Side-chain swaps in a minibinder for a SWIM zinc finger protein

Our starting design is a helical minibinder of 70 residues, which rests its first and third helices against a SWIM zinc finger family protein from Bacteroidota. Every structure and effect on binding here is a computed estimate, and none has been measured.

Target: MSEEQTTQLAPDSSSLKAGKDLANDRKWLNYQSNARVLWGEVQGSGKDPYRTQIDLQNIAFKCSCPSRKFPCKHGLGLLFLVAKKNGEIPQVEAEPTWVSEWMNKRTEKIETKAKKEEA

Starting design: GPLPPDYARQLRNLERRLERVRGSGNPRLVREAEKYARKLRNGEIEDEEDIEEALLAIILLIGEIKESAQ

Here is the predicted structure of the unmutated complex.
């Protein structure tokens, strides 16, 4: 996903600016991807880092931050970081449990929805 | 039920963006985007994740309409 495409996802100009500011290696504790999902952990104002994940096959966002904006600045920031690196980010086979749980729930939901639409 | 205010504002912004590209792209994509917008406006989607997925679908369709117009 390009920088221009990511810009179109931002709900407002402040989210766009905050997302671009988060497109920096120093902001992220870690970030990785595989063929289906992009995820990372980013330090917020609290003790525990926020867990941000993006379904790459059927675009969707989930973040543990308290933001009411969608997508939040962390999801936007992760996409901007990937665009800045031309998609050259760490690739790993294994997913954290919190990533697999979300992705598996999504896969099941998509399959169930497809079956209802065939009926 | 009515959309939460932040989602409702985002939907209005997306409806304006869709209007700007309506006449320039594939009308099937426009109708699909309008279908999601109507479901959101009418309160047919109440689950927060489903609301977010519908909003994203509209955003992606607008981008596809723009690309098909080139």
């Amino acid at each position: 996903m390009s920088e221009e495409q990511t810009t179109q996802l931002a709900p407002d100009s402040s989210s766009l600016k905050a997302g671009k500011d988060l497109a920096n290696d120093r902001k992220w504790l870690n970030y990785q991807s595989n063929a289906r999902v992009l995820w990372g952990e980013v330090q917020g104002s609290g003790k525990d880092p926020y867990r941000t994940q993006i379904d790459l096959q059927n675009i969707a966002f989930k973040c543990s931050c308290p933001s009411r904006k969608f997508p939040c600045k962390h999801g936007l920031g992760l996409l901007f970081l990937v665009a800045k690196k031309n998609g050259e980010i760490p690739q790993v086979e294994a997913e954290p449990t919190w990533v697999s749980e979300w992705m598996n729930k999504r896969t099941e939901k998509i399959e169930t929805k497809a079956k209802k639409e065939e009926a | 039920g009515p959309l939460p205010p932040d989602y409702a504002r985002q939907l209005r912004n997306l409806e304006r963006r869709l209007e700007r590209v309506r006449g320039s792209g594939n009308p099937r994509l426009v109708r699909e985007a309008e279908k999601y917008a109507r479901k959101l406006r009418n309160g047919e989607i109440e689950d927060e994740e489903d609301i977010e997925e519908a909003l994203l679908a509209i955003i992606l369709l607008i981008g596809e309409i723009k690309e098909s117009a080139q």

From binder helix 1, Q10 and R17 hydrogen-bond to the backbone of target F70 and Q8, respectively. On helix 3, E52 lies against target F70, L56 against target I59, F61 and F70, and the binder's own I59 against target L9. Salt bridges join binder D50 to target K109 and binder E53 to target R106. Each candidate is made from, and compared with, the best so far, our working design.

Would you expect E to A at position 52, with E to N at 53, to destabilise the complex?

Result: Yes, it is predicted to be less stable. A52 still meets target F70, but neutral N53 only grazes target A60 and R106. The lost salt bridge is a plausible cause, though the swaps are not tested separately.

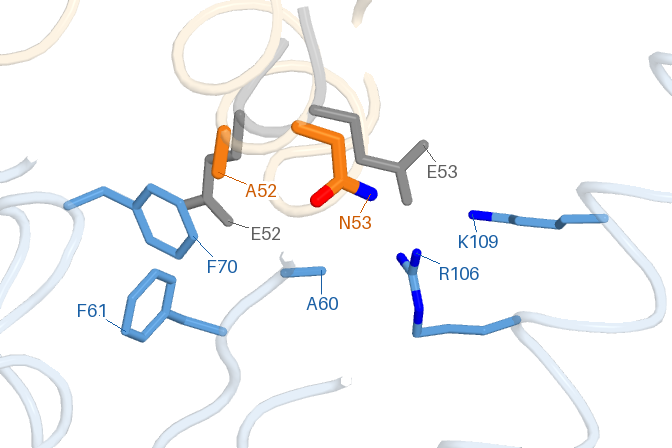
E to A at 52 and E to N at 53, with old side chains gray, new ones orange, and target residues including F70 and R106 blue. These views use one predicted model apiece and draw its polar contacts as dashes; some don't hold up in repeat predictions, and the text doesn't count them.

Does L to I at position 60 help or harm binding?

Result: Neither, really, in the prediction, so L60 stays. This helix 3 leucine has no steady target contact, and its isomer merely brushes target L9.

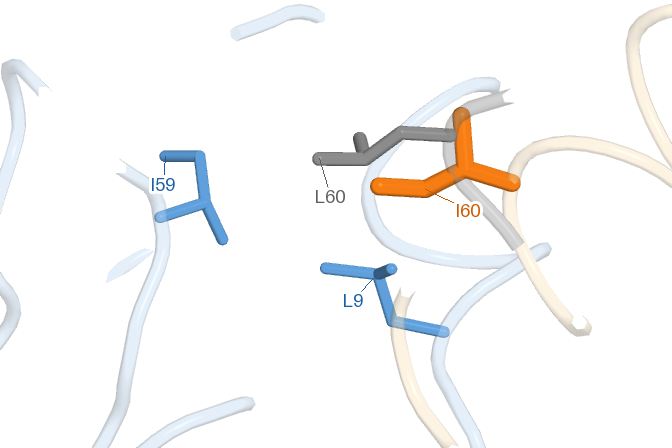
L to I at 60, with target L9 and I59.

Swapping E to I at position 52 and L to D at 56 would impair recognition. True?

Result: True, predicted recognition is far worse. The binder can no longer be placed reliably, leaving no new contacts to read. Burying a charge among target I59, F61 and F70 would be costly, so D56 is the likelier suspect.

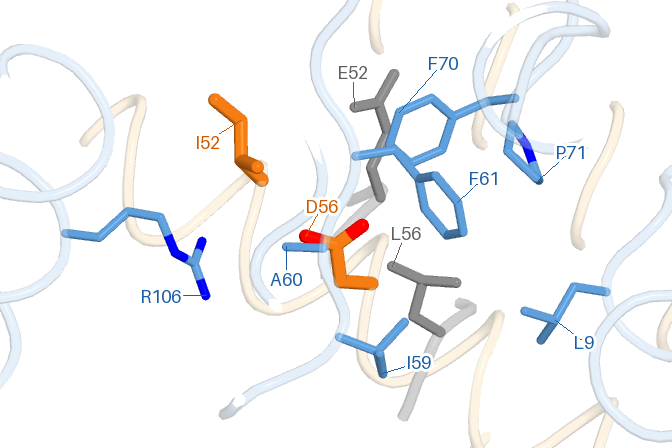
E to I at 52 and L to D at 56, with target I59, F61 and F70.

Would D to N at position 50, with L to F at 56, weaken the complex?

Result: Yes, it is expected to weaken. F56 extends to target L9 and P71, while binder Y7 and E48 gain target R68 and binder Q10 gains target P11. However, N50 offers target K109 only a hydrogen bond, and binder E53 loses its bridge to target R106. The lost charge pairs may outweigh the gains.

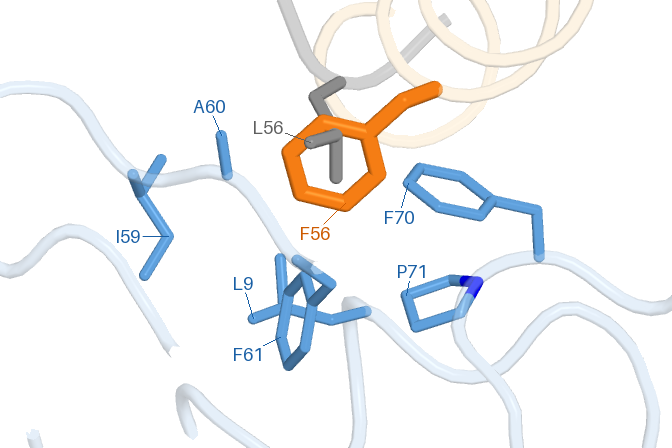
L to F at 56, with target L9, I59, F61, F70 and P71.

Tell me plainly, does G to R at position 63 help or harm?

Result: Neither; modelled binding is about the same, and G63 stays. The glycine, on helix 3, skims target Q8, whereas arginine rests on target Q5. Binder Q10 also gains target P11, and E53 a bridge to target K109. Added contacts need not mean a better design.

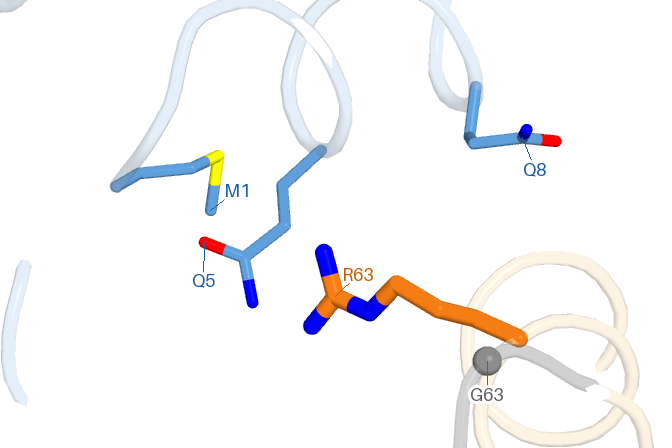
G to R at 63, with target M1, Q5 and Q8.

Swapping D to I at position 50 would impair recognition. True?

Result: True, computed recognition suffers. Aspartate pairs with target K109, while isoleucine finds no lasting partner. This lone swap suggests that the negative charge matters.

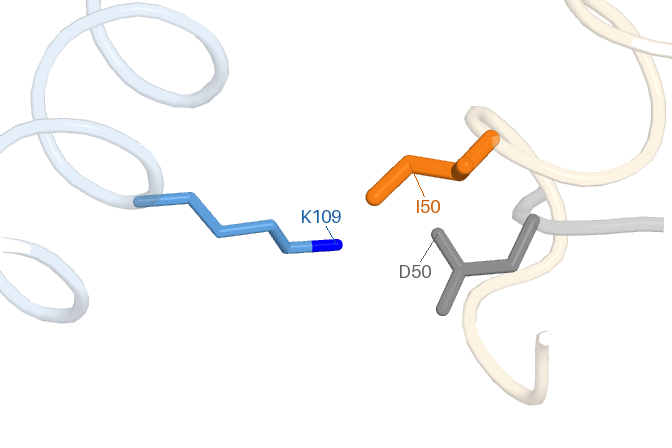
D to I at 50, with target K109.

Would you expect E to D at position 49, with I to Y at 59, to destabilise the complex?

Result: Yes, predicted stability falls. On helix 3, E49 lightly touches target W102 and K109, and the shorter D49 reaches only K109. Binder Y59 keeps target L9 and adds Q8, and binder L56 adds target A60. These contacts do not clearly explain the decline.

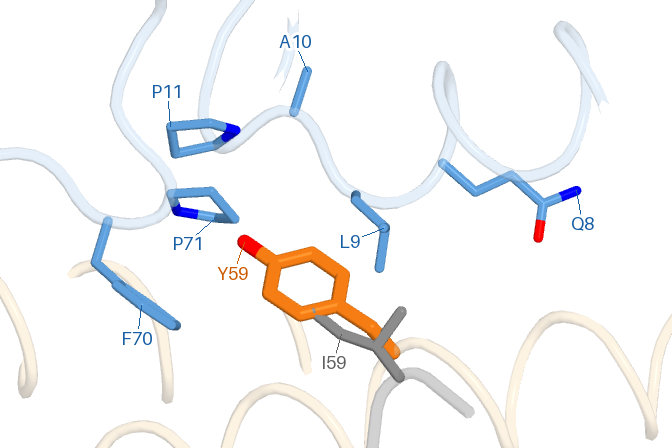
I to Y at 59, with target Q8, L9 and P71.

Is E to D at position 53 a help or a harm?

Result: It helps predicted binding, and D53 enters the working design. Both acids bridge to target R106. Aspartate is one carbon shorter, so it may hold that pairing with better geometry or less loss of flexibility.

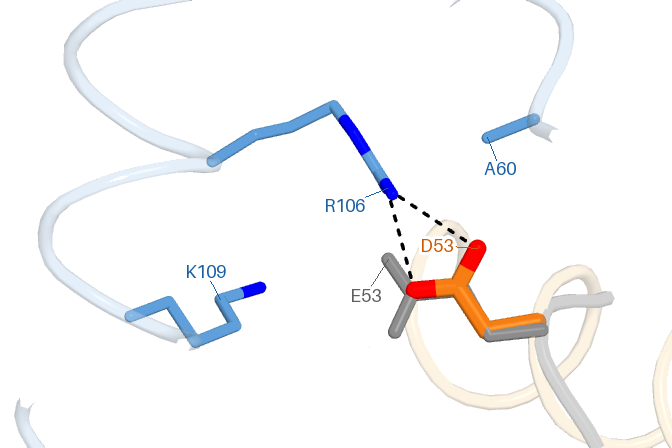
E to D at 53, with target A60, R106 and K109.

Swapping Q to W at position 10 would impair recognition. True?

Result: True, recognition is predicted to decline. Tryptophan leans on target P11 but gives up the hydrogen bond to the backbone of target F70. The large ring apparently does not repay that loss.

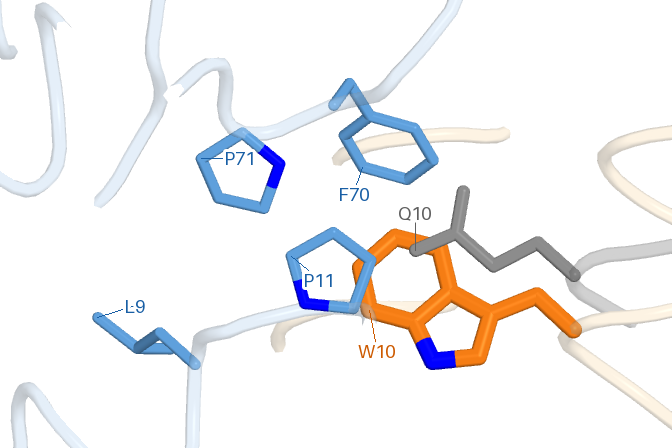
Q to W at 10, with target P11, F70 and P71.

Would Q to F at position 10, with E to Y at 52, loosen the complex?

Result: Yes, and the computed loss is large. F10 trades the backbone hydrogen bond for contact with target R68, K69 and F70. Binder Y52 stays on target F70, and binder L55 joins it. The new rings may crowd this patch, though we cannot blame either alone.

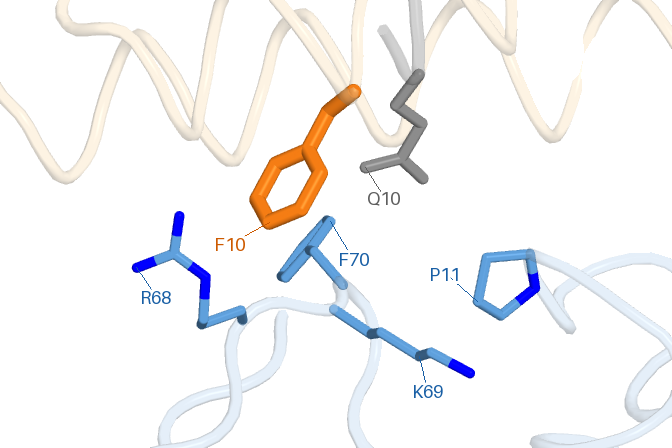
Q to F at 10, with target R68, K69 and F70.

Does L to T at position 56, with I to M at 59, help or harm?

Result: The pair helps modelled binding, and both swaps are kept. In the working design they are made from, L56 touches target I59, A60, F61 and F70; the smaller T56 retains only I59. Binder M59 keeps target L9 and exchanges Q8 for P71, while binder L60 settles against L9. Perhaps a compact residue and a flexible neighbour together seat the helix better.

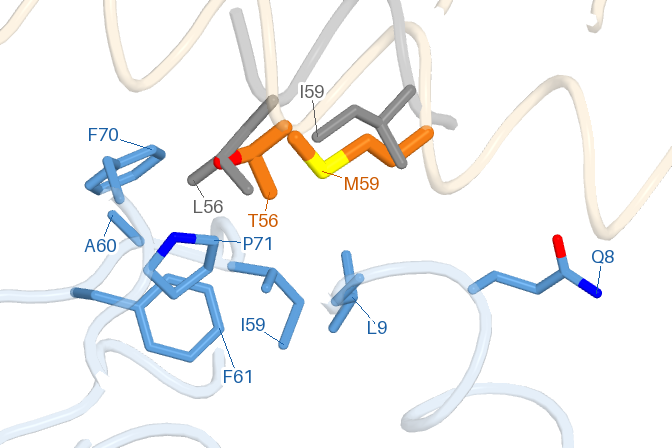
L to T at 56 and I to M at 59, with target L9, I59, F70 and P71.

Swapping Y to N at position 7 and L to Y at 60 would impair recognition. True?

Result: True, expected recognition is poorer. On helix 1, N7 loses tyrosine's faint touch on target F70. Y60 keeps target I59 but leaves L9 for M1. Those losses may matter more than what binder T56, E64 and K66 gain with target F61, Q5 and Q8, respectively.

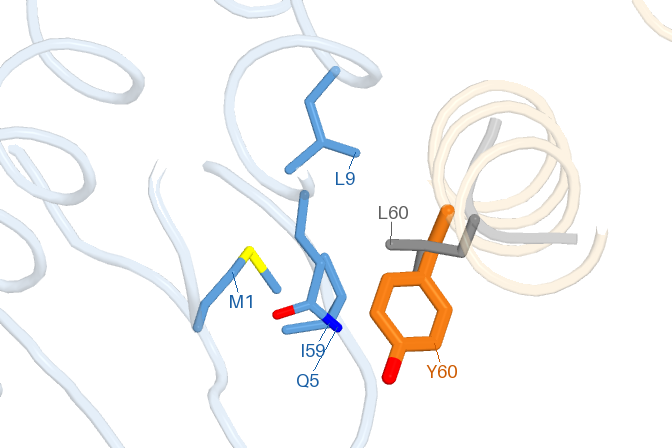
L to Y at 60, with target M1, L9 and I59.

Would you expect E to P at position 52, with L to S at 60, to destabilise the complex?

Result: Yes, severely, by prediction. E52 had lain against target F70, and L60 against target L9 and I59; now no trustworthy arrangement emerges. Proline can disrupt a helix and serine offers little hydrophobic surface, so either could be responsible.

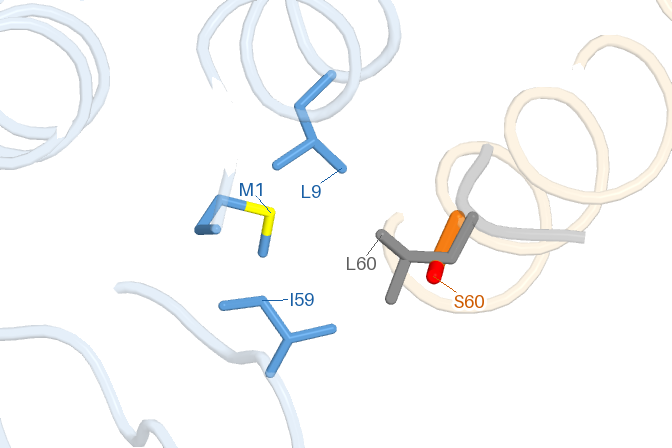
L to S at 60, with target M1, L9 and I59.

Tell me, does Q to L at position 10, with E to Q at 52, help or harm?

Result: It helps predicted binding, and both swaps join the working design. L10 replaces the backbone hydrogen bond with packing against target P11 and F70. Binder Q52 stays on F70, now uncharged, and binder Y7 closes in on the same ring. The hydrogen bond thus seems dispensable when well-fitting nonpolar contact replaces it, although neither swap can be credited alone.

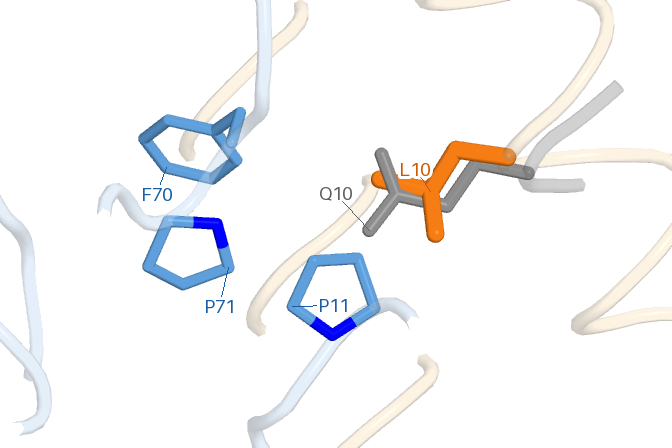
Q to L at 10, with target P11, F70 and P71.

Swapping D to E at position 47 and E to K at 49 would impair recognition. True?

Result: True, modelled recognition worsens. In a binder loop, either acid at 47 bridges to target K109. But K49 forfeits the hydrogen bond that E49 by now makes to target W102 and puts a positive charge near K109, while binder D50 loses a bridge to target K113. Repulsion is a reasonable explanation.

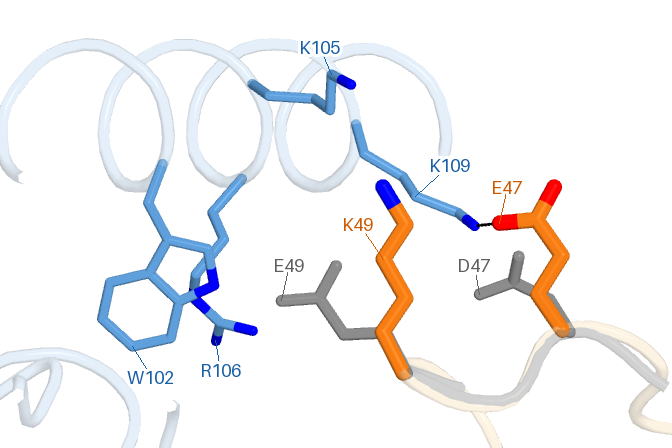
D to E at 47 and E to K at 49, with target W102 and K109.

Would T to Y at position 56 destabilise the complex?

Result: Yes, predicted stability drops sharply. Tyrosine leaves target I59 and spreads over L9, A60, F61, F70 and P71, and binder L55 gains F70. Meanwhile binder L10 loses target P11, M59 loses target P71, and R17 loses its bond to the backbone of target Q8. The bulky ring probably displaces the binder.

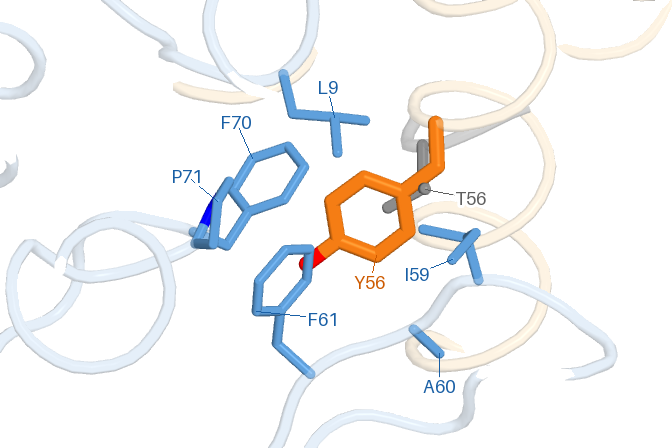
T to Y at 56, with target L9, I59, F61, F70 and P71.

The best design overall carries L10, Q52, D53, T56 and M59. It is predicted to bind far better than the start, with a confidently modelled interface.

Final design: GPLPPDYARLLRNLERRLERVRGSGNPRLVREAEKYARKLRNGEIEDEEDIQDALTAIMLLIGEIKESAQ

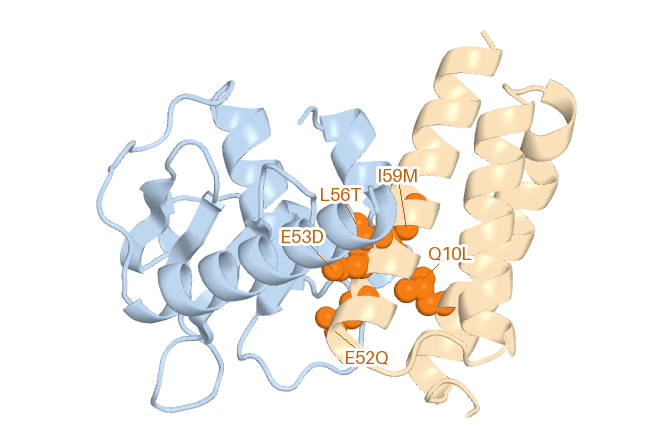
The final complex, with the target pale blue, the binder pale orange, and side chains that differ from the start as orange spheres.

So what does this target want? The predictions favor acids facing its basic helix: binder D47 and D50 for target K109, D50 also for K113, the short D53 for R106, and E49 to hydrogen-bond with W102. Around target F70 they favor binder Y7 with the L10 and Q52 pair, L10 also covering target P11. Binder N13 and R17 add hydrogen bonds to the target backbone at P11 and Q8. Against target L9, I59 and P71, they favor a compact T56 paired with a flexible M59, beside an aliphatic L60.

They argue against removing the acids at 50 and 53, placing a positive charge at 49, or putting aromatic rings at 10 and 56, however much surface those rings touch. On the weaker evidence of paired swaps, they also discourage aspartate at 56, proline at 52, tyrosine at 59, and serine or tyrosine at 60.